# Fitting a helical minibinder to a mycobacterial secreted protein

How does a small helical protein grip a surface made mostly of loops and short strands? Such a site mixes hydrophobic side chains with exposed backbone, and any polar group that gets covered must be compensated for the water it loses. That was the problem posed by our target, a secreted protein from the Mycobacteriaceae, or possibly one domain of it. Every structure and effect here was computed, and none rests on a binding measurement.

The target sequence: MTRWTGLMVAAITLTTGGIAASTAVAPNVACACSCVDVRKDSASIKEWLGHAQAIFVGTPTDTQLISDPETGRTIYQFAVREVYKGDVGPTTTVKVENFGPTCGRSYDIGTEYFVVAGKPDEIPHDTRPNAPAAYGDNRCSLTQVAAGSDLPGPAQTAYGTPHAPTGPAVTLPG

The starting binder, 82 residues long: DELQRKLKELAKKSPFLQHMYLVFNWYLKKHGGDLKKAVEDFKKFHEKKIEEMRKAGYPKEMVDEFERDYKEFLKVVEEAAQ

Structure prediction before any mutation:
């Protein structure tokens, strides 16, 4: 009787495949950069919009790598069409981490985006004085292509009708 | 200039090519516009990156696509450096 009970206990402990599944996920670099916990329900969207430093509609017009390729800091200049939140100018800049093709954030030059931006990257001693950015963004933000976006509704509910970009103009460093 | 126009068109084709465009122009600026030196550094960076991706166990199909894009970009910049 005790030998058969011991086999059932051993079989139960062998069903903890969640540990094996988590180790299988850990080696995947794409999974390490993934935003698996981003929720798109209306409450989560409202919360994300509330934490943003700036919310605007704009088109990236130029970009440059602002650190050596191994550290992978990229800045984008946007032509801004309309603003929902923040003191955003007719041109602005967004800094992103771009550690190469598998991780980080990029924008298609000439494609209009609904941008939900935060503070620039706050990593100490890695900020270059000659490449400041007004805002920061990352792979996990609500930022998306403006065409077909449903974010204008929630953003207008939270912040009202968007307005012209009256803030200071900010451009790529020379 | 004609090289920058060609490279901007390549950069639209994939995220890999966009990143290669940024890296190449960074090296070009580092070398004060010296095309041959920029191409030399561009090659060293990407050949090292491909080796690192293989050692890290990246999916073969991803590494092969990255290497194809690298060779396409490299062909354009090497022709310009002649």
């Amino acid at each position: 009787m005790t030998r058969w009970t011991g086999l059932m206990v051993a079989a139960i402990t062998l069903t903890t495949g969640g540990i094996a599944a988590s180790t299988a996920v850990a080696p995947n670099v794409a999974c390490a950069c993934s935003c698996v916990d981003v929720r798109k329900d209306s409450a989560s969207i409202k919360e994300w919009l509330g934490h943003a430093q700036a919310i605007f509609v704009g088109t990236p017009t130029d970009t440059q790598l602002i650190s050596d390729p191994e550290t992978g800091r990229t800045i984008y200049q946007f032509a801004v069409r309309e603003v929902y939140k923040g003191d955003v100018g007719p041109t602005t800049t967004v800094k992103v981490e771009n550690f190469g093709p598998t991780c980080g954030r990029s924008y298609d030059i000439g494609t209009e985006y609904f941008v939900v931006a935060g503070k620039p990257d706050e990593i100490p001693h890695d900020t270059r004085p000659n490449a400041p950015a007004a805002y920061g963004d990352n792979r996990c933000s609500l930022t998306q292509v403006a065409a077909g976006s449903d974010l204008p509704g929630p953003a207008q509910t939270a912040y009202g009708t968007p307005h012209a970009p009256t803030g200071p103009a900010v451009t790529l460093p020379g | 200039d004609e090289l920058q126009r060609k490279l901007k068109e390549l950069a639209k084709k994939s995220p890999f090519l966009q990143h290669m465009y940024l890296v190449f122009n960074w090296y070009l600026k580092k070398h004060g516009g010296d095309l041959k030196k920029a191409v030399e550094d561009f090659k060293k960076f990407h050949e090292k990156k491909i080796e690192e991706m293989r050692k890290a166990g990246y999916p073969k199909e991803m590494v092969d696509e990255f290497e194809r894009d690298y060779k396409e970009f490299l062909k354009v910049v090497e022709e310009a450096a002649q």

At the outset, the binder's second helix lay across target residues Thr63 to Pro69, with binder Trp26 hydrogen-bonded to the backbone of target Ser67. Each mutant was made from the baseline, the best design up to that point, and compared with it. All mutations were in the binder.

## The second helix and its neighbours

We begin with Phe16Trp/Lys48Ile. Phe16 had only grazed target Pro101, and Lys48 had just reached target Glu70. Predicted affinity was lower, and the mutant had no reliable placement on the target. Such faint contacts did little to explain this, and the two mutations could not be separated.

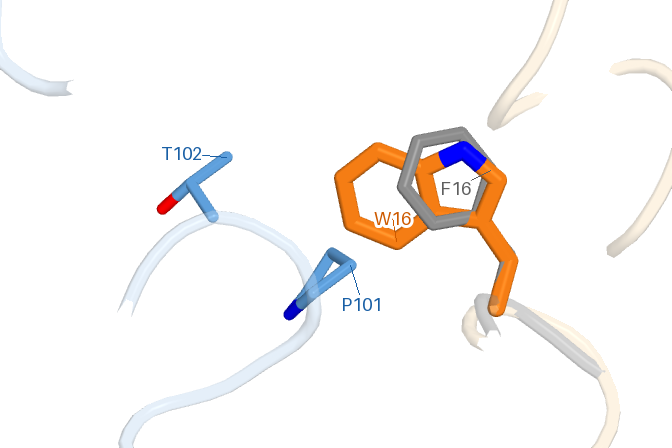
Phe16Trp on the earlier pose near target Pro101 and Thr102, with the old side chain gray, the new one orange and target residues blue. These views use one predicted model apiece and draw its polar contacts as dashes; the text goes by what most predictions agree on, which may be fewer bonds.

Next came Gln18Asn/Leu22Val/Val23Ser/Phe45Trp. Gln18 had hydrogen-bonded to the backbone of target Tyr107, Leu22 had rested on target Thr63 and Gln64, and Val23 and Phe45 had both met target Pro69, with Phe45 also touching Glu70. This mutant was lower in predicted affinity too, with no dependable pose. Shorter side chains may have lost their reach, or the tryptophan may have crowded the site.

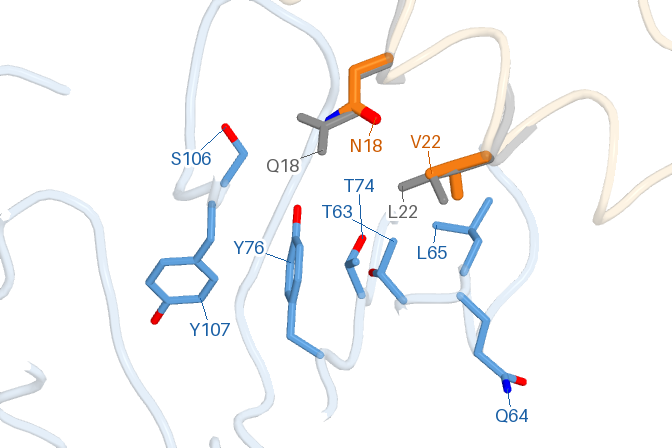
Gln18Asn/Leu22Val on the earlier pose, with target Thr63, Gln64 and Tyr107.

Phe16Leu/Leu22Asn/Val23Ile/Tyr27Met changed the residue beside target Pro101, the leucine on target Thr63 and Gln64, and both Val23 and Tyr27 against target Pro69. Again predicted affinity came out lower and the pose was uncertain. A polar amide in place of a packed leucine was a plausible cause, though no single mutation could be blamed.

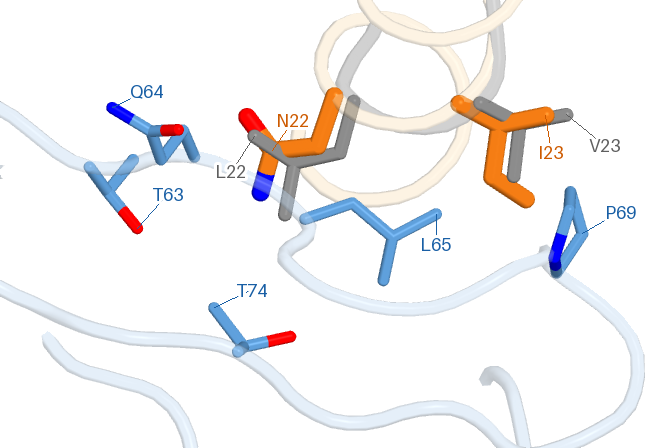
Leu22Asn/Val23Ile on the earlier pose, with target Thr63, Gln64 and Pro69.

In His19Leu/Met62Phe, the histidine had sat against target Gly100, while the methionine, in the fourth helix, had brushed target Thr102. Predicted affinity was higher, and this became the baseline. The binder shifted, bringing Leu19 against target Asn98 and Phe99. Binder Phe62 and Phe66 also met Phe99, and Leu22 reached target Leu65. Surrounding an aromatic ring with nonpolar side chains probably helped, although the credit belonged to the pair of mutations.

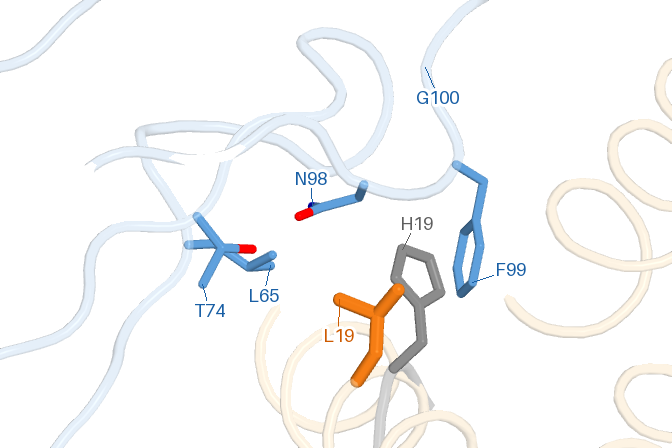
His19Leu beside target Asn98, Phe99 and Gly100.

Leu22Phe enlarged the side chain that now lay along target Thr63, Gln64 and Leu65. Predicted affinity was far lower, and no convincing complex emerged. A rigid ring was presumably too bulky to fit between helix and strand.

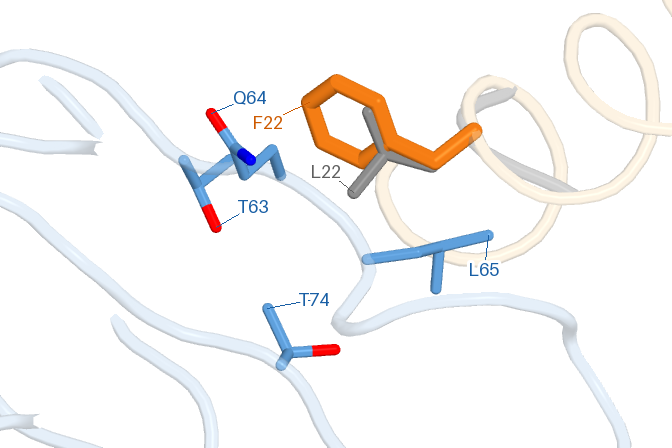
Leu22Phe on the earlier pose, against target Thr63, Gln64 and Leu65.

## The third and fourth helices

Lys49Ser shortened a third-helix residue that had leaned on target Phe99. The result was much lower predicted affinity, with the binder's position left unresolved. Lysine carries a long hydrocarbon stem beneath its charge, and serine probably could not replace that stem against the ring.

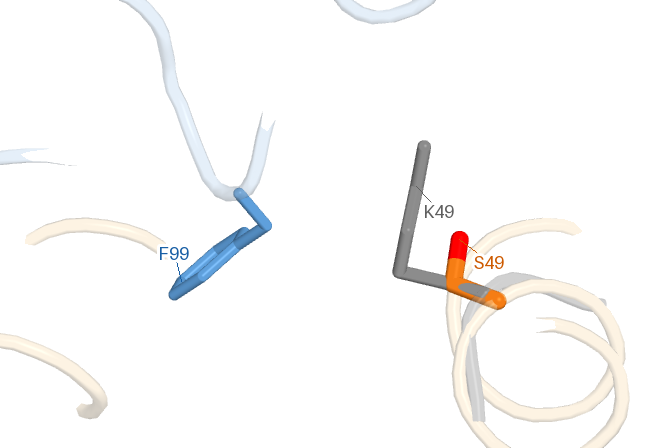
Lys49Ser on the earlier pose, next to target Phe99.

Phe66Met altered another neighbour of target Phe99, this time in the fourth helix. It gave higher predicted affinity and was carried forward. Met66 itself made no consistent target contact, but the pose moved. Binder Pro15 met target Phe99, Gln18 met target Tyr76 and Met53 met target Pro101, while Leu19 left Phe99 and Leu22 left target Leu65. Any benefit seemed indirect, coming from the rearrangement.

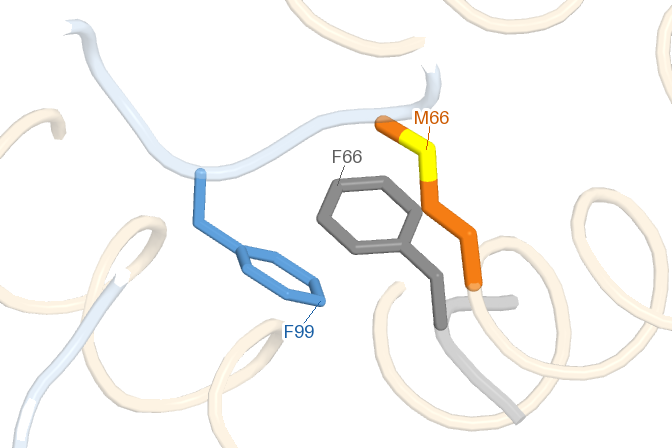
Phe66Met near target Phe99.

Then came Pro15Ala/Leu17Lys/Val23Ile/Phe62Met. Pro15 had touched target Phe99, Leu17 had no steady partner, Val23 had rested on target Pro69, and Phe62 had covered target Phe99, Gly100 and Pro101. With predicted affinity higher, all four mutations entered the baseline.

In the shifted pose, Ile23 spanned target Leu65 and Pro69, and the restored Met62 lay against target Cys33, Cys103 and Arg139. Ala15 only skimmed target Ser106 and Asp108, and Lys17 remained uninvolved. Binder Leu19 and Leu22 recovered their lost partners and Phe45 reached target Phe99, while the contacts of Phe16 with Phe99, Gln18 with Tyr76 and Met53 with Pro101 disappeared. Better nonpolar packing was a reasonable explanation, but it could not be assigned to one mutation.

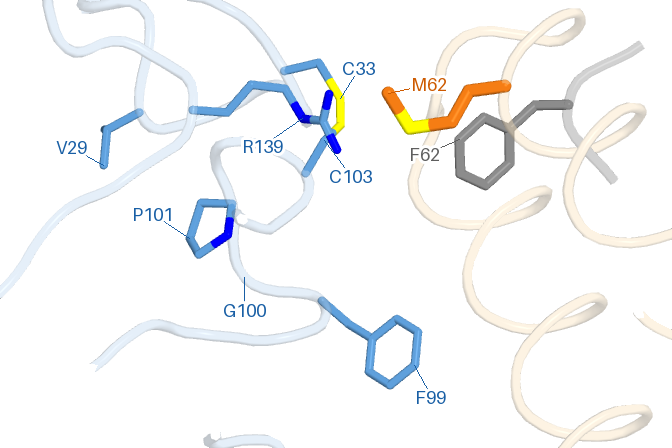
Phe62Met among target Cys33, Phe99, Cys103 and Arg139.

## Facing the target loop around Phe99

Leu19Ile swapped the leucine on target Asn98 and Phe99 for its isomer. Predicted affinity proved far lower. Ile19 kept both partners, but the binder moved. Although Ile23 gained target Phe99, Met53 lost it, and binder Tyr58 lost its packing on target Cys103 and its hydrogen bond to the Gly100 backbone. Branching closer to the main chain may have been enough to disturb the fit some distance away.

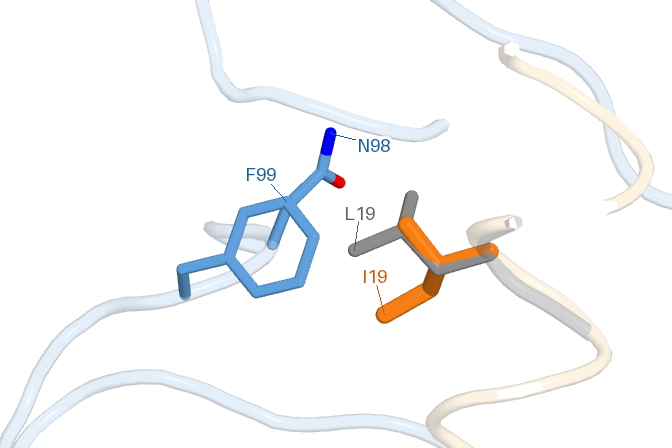
Leu19Ile with target Asn98 and Phe99, the old binder overlaid on the new pose.

Tyr58Gln tested that tyrosine directly. From a binder loop, it had packed against target Ala32, Cys33 and Cys103 and hydrogen-bonded to the backbone of target Phe99 and Gly100. The mutant had lower predicted affinity. Gln58 found no lasting contact, binder Met62 traded target Cys103 for Trp4, and Met53 left Phe99. Glutamine can form hydrogen bonds, but it apparently lacked the reach and flat surface of tyrosine.

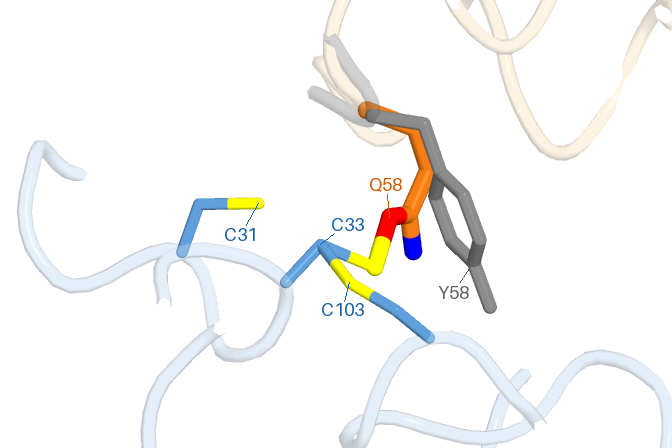
Tyr58Gln near target Cys33 and Cys103, the old binder overlaid on the new pose.

Leu19Met put an unbranched chain where leucine had touched target Asn98 and Phe99. Here predicted affinity was much lower. Met19 held only Asn98, and binder Met62 picked up target Trp4 as the pose shifted. Hydrophobicity alone, it seemed, could not substitute for the shape of leucine.

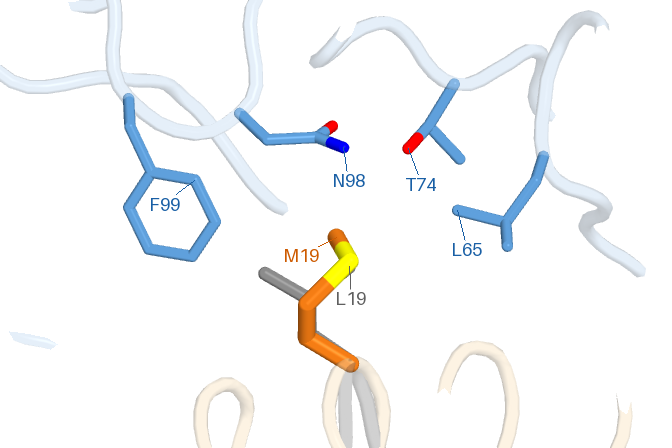
Leu19Met with target Asn98 and Phe99, the old binder overlaid on the new pose.

## Between target Pro69 and Phe99

Phe45Tyr added a hydroxyl to the ring that had bridged target Pro69, Glu70 and Phe99. Lower predicted affinity followed. Tyr45 kept Pro69 and Glu70 and even hydrogen-bonded to the Pro69 backbone, but it no longer touched Phe99. The new bond probably did not repay the lost packing and the cost of removing water from the hydroxyl.

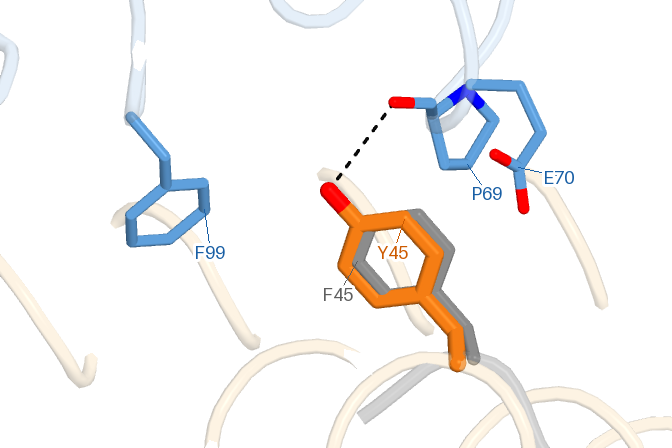
Phe45Tyr among target Pro69, Glu70 and Phe99.

Lys49Ile offered target Phe99 a purely nonpolar neighbour in place of the lysine resting on it. Predicted affinity was far lower, and no trustworthy pose was found. Taken with the serine mutant, this suggested that the position needed lysine's length, its charge, or both.

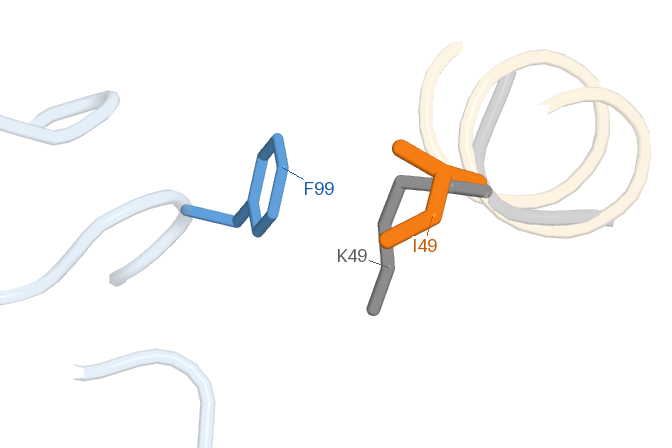
Lys49Ile on the earlier pose, next to target Phe99.

With Ile23Ser, the side chain across target Leu65 and Pro69 became small and polar. This too left predicted affinity much lower and the placement uncertain. Serine likely opened a gap over a hydrophobic patch that valine and isoleucine had each been able to touch.

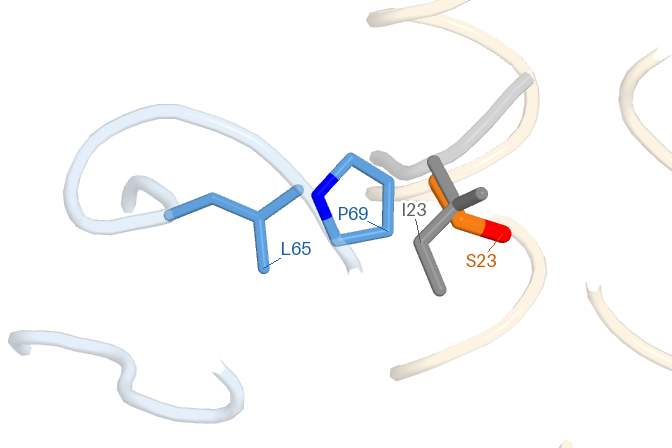
Ile23Ser on the earlier pose, facing target Leu65 and Pro69.

## The side chains around target Phe99

Leu19Tyr brought a large aromatic group to the leucine's place against target Asn98 and Phe99. Predicted affinity ended up far lower. The binder adopted a different pose altogether, with Tyr19 on target Met8. The original space probably could not accommodate the ring.

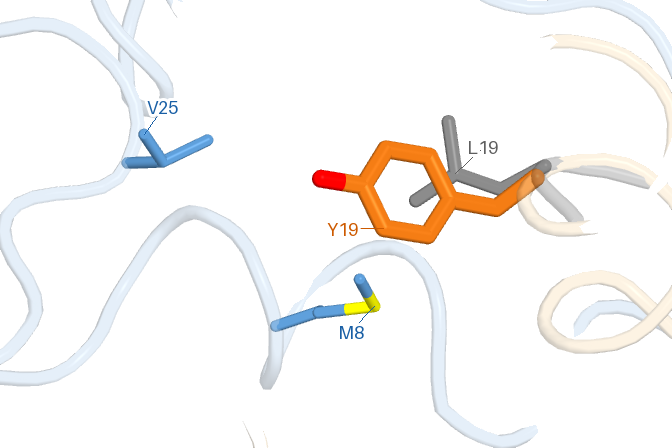
Leu19Tyr with target Met8 and Val25, the old binder overlaid on the new pose.

Met66Phe reversed an earlier mutation, at a position where methionine had by now settled against target Phe99. Predicted affinity was higher, so the phenylalanine stayed in the baseline. Phe66 also packed on Phe99, and in the adjusted pose binder Gln18 gave up hydrogen bonds to target Tyr76 and the Tyr107 backbone.

Why had opposite mutations both helped? The surroundings had changed in between, including position 62 going from phenylalanine to methionine. One possibility was that a ring at 66 fitted better without a second ring close by.

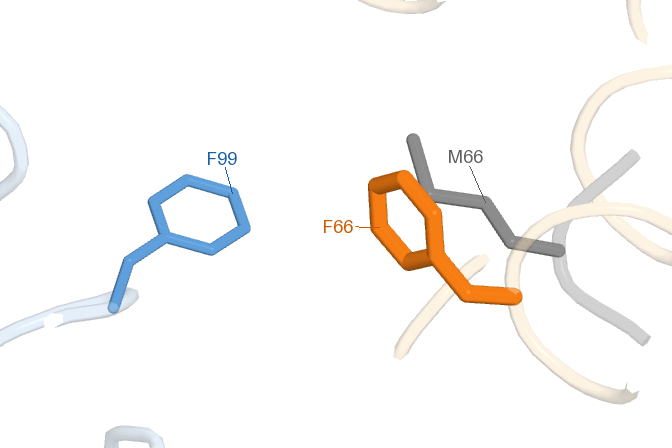
Met66Phe against target Phe99.

Leu19Glu introduced a negative charge where leucine had met target Asn98 and Phe99. The mutant's predicted affinity was far lower. Glu19 retained both contacts and added a hydrogen bond to the Phe99 backbone. As the pose shifted, binder Phe16 gained target Phe99 and Tyr58 gained target Pro101, but Ile23 lost target Leu65, Lys49 lost Phe99 and Tyr58 lost target Ala32. A backbone hydrogen bond was probably poor compensation for partly burying a carboxylate.

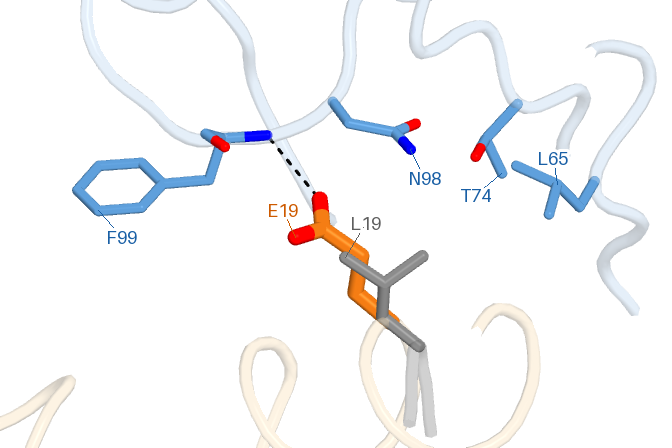
Leu19Glu beside target Asn98 and Phe99.

## The assembled interface

The best design was the baseline established by Met66Phe: DELQRKLKELAKKSAFKQLMYLIFNWYLKKHGGDLKKAVEDFKKFHEKKIEEMRKAGYPKEMVDEFERDYKEFLKVVEEAAQ

Its predicted affinity was far higher than that of the start, and its interface was modelled with confidence. With positions 62 and 66 back to their original residues, it differed only by Pro15Ala/Leu17Lys/His19Leu/Val23Ile.

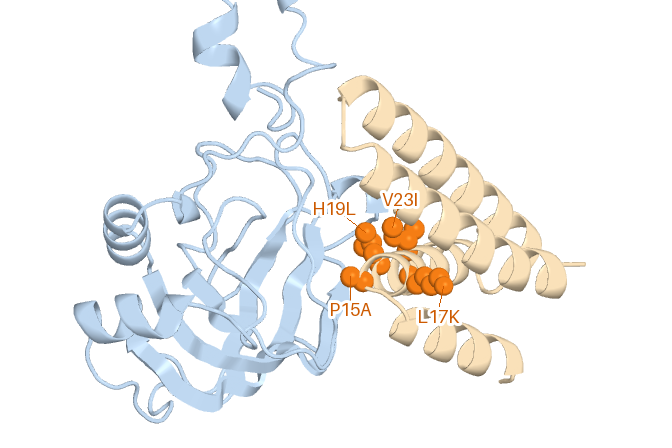
The final complex, with the target pale blue, the binder pale orange and side chains that differ from the start as orange spheres.

What, then, did this target want? The predictions favored enclosing target Phe99 with binder Leu19, Phe45, Lys49 and Phe66. Position 19 was especially exacting, preferring leucine to isoleucine, methionine, tyrosine and glutamate. Position 45 did better without a hydroxyl, position 49 preferred its long lysine, and the choice at 66 depended on the rest of the binder.

Along target Thr63 to Pro69, they favored medium-sized aliphatic residues, Leu22 and Ile23. Binder Trp26 and Tyr27 also packed there, though neither was tested alone. Near target Cys103, they favored Tyr58, with a ring for packing and a hydroxyl able to bond to backbone, accompanied by Met62.

The changes to avoid, on these predictions, were extra bulk at 19 or 22, smaller polar residues at 23, 49 or 58, and new hydrogen bonds gained at the expense of the packing around target Phe99.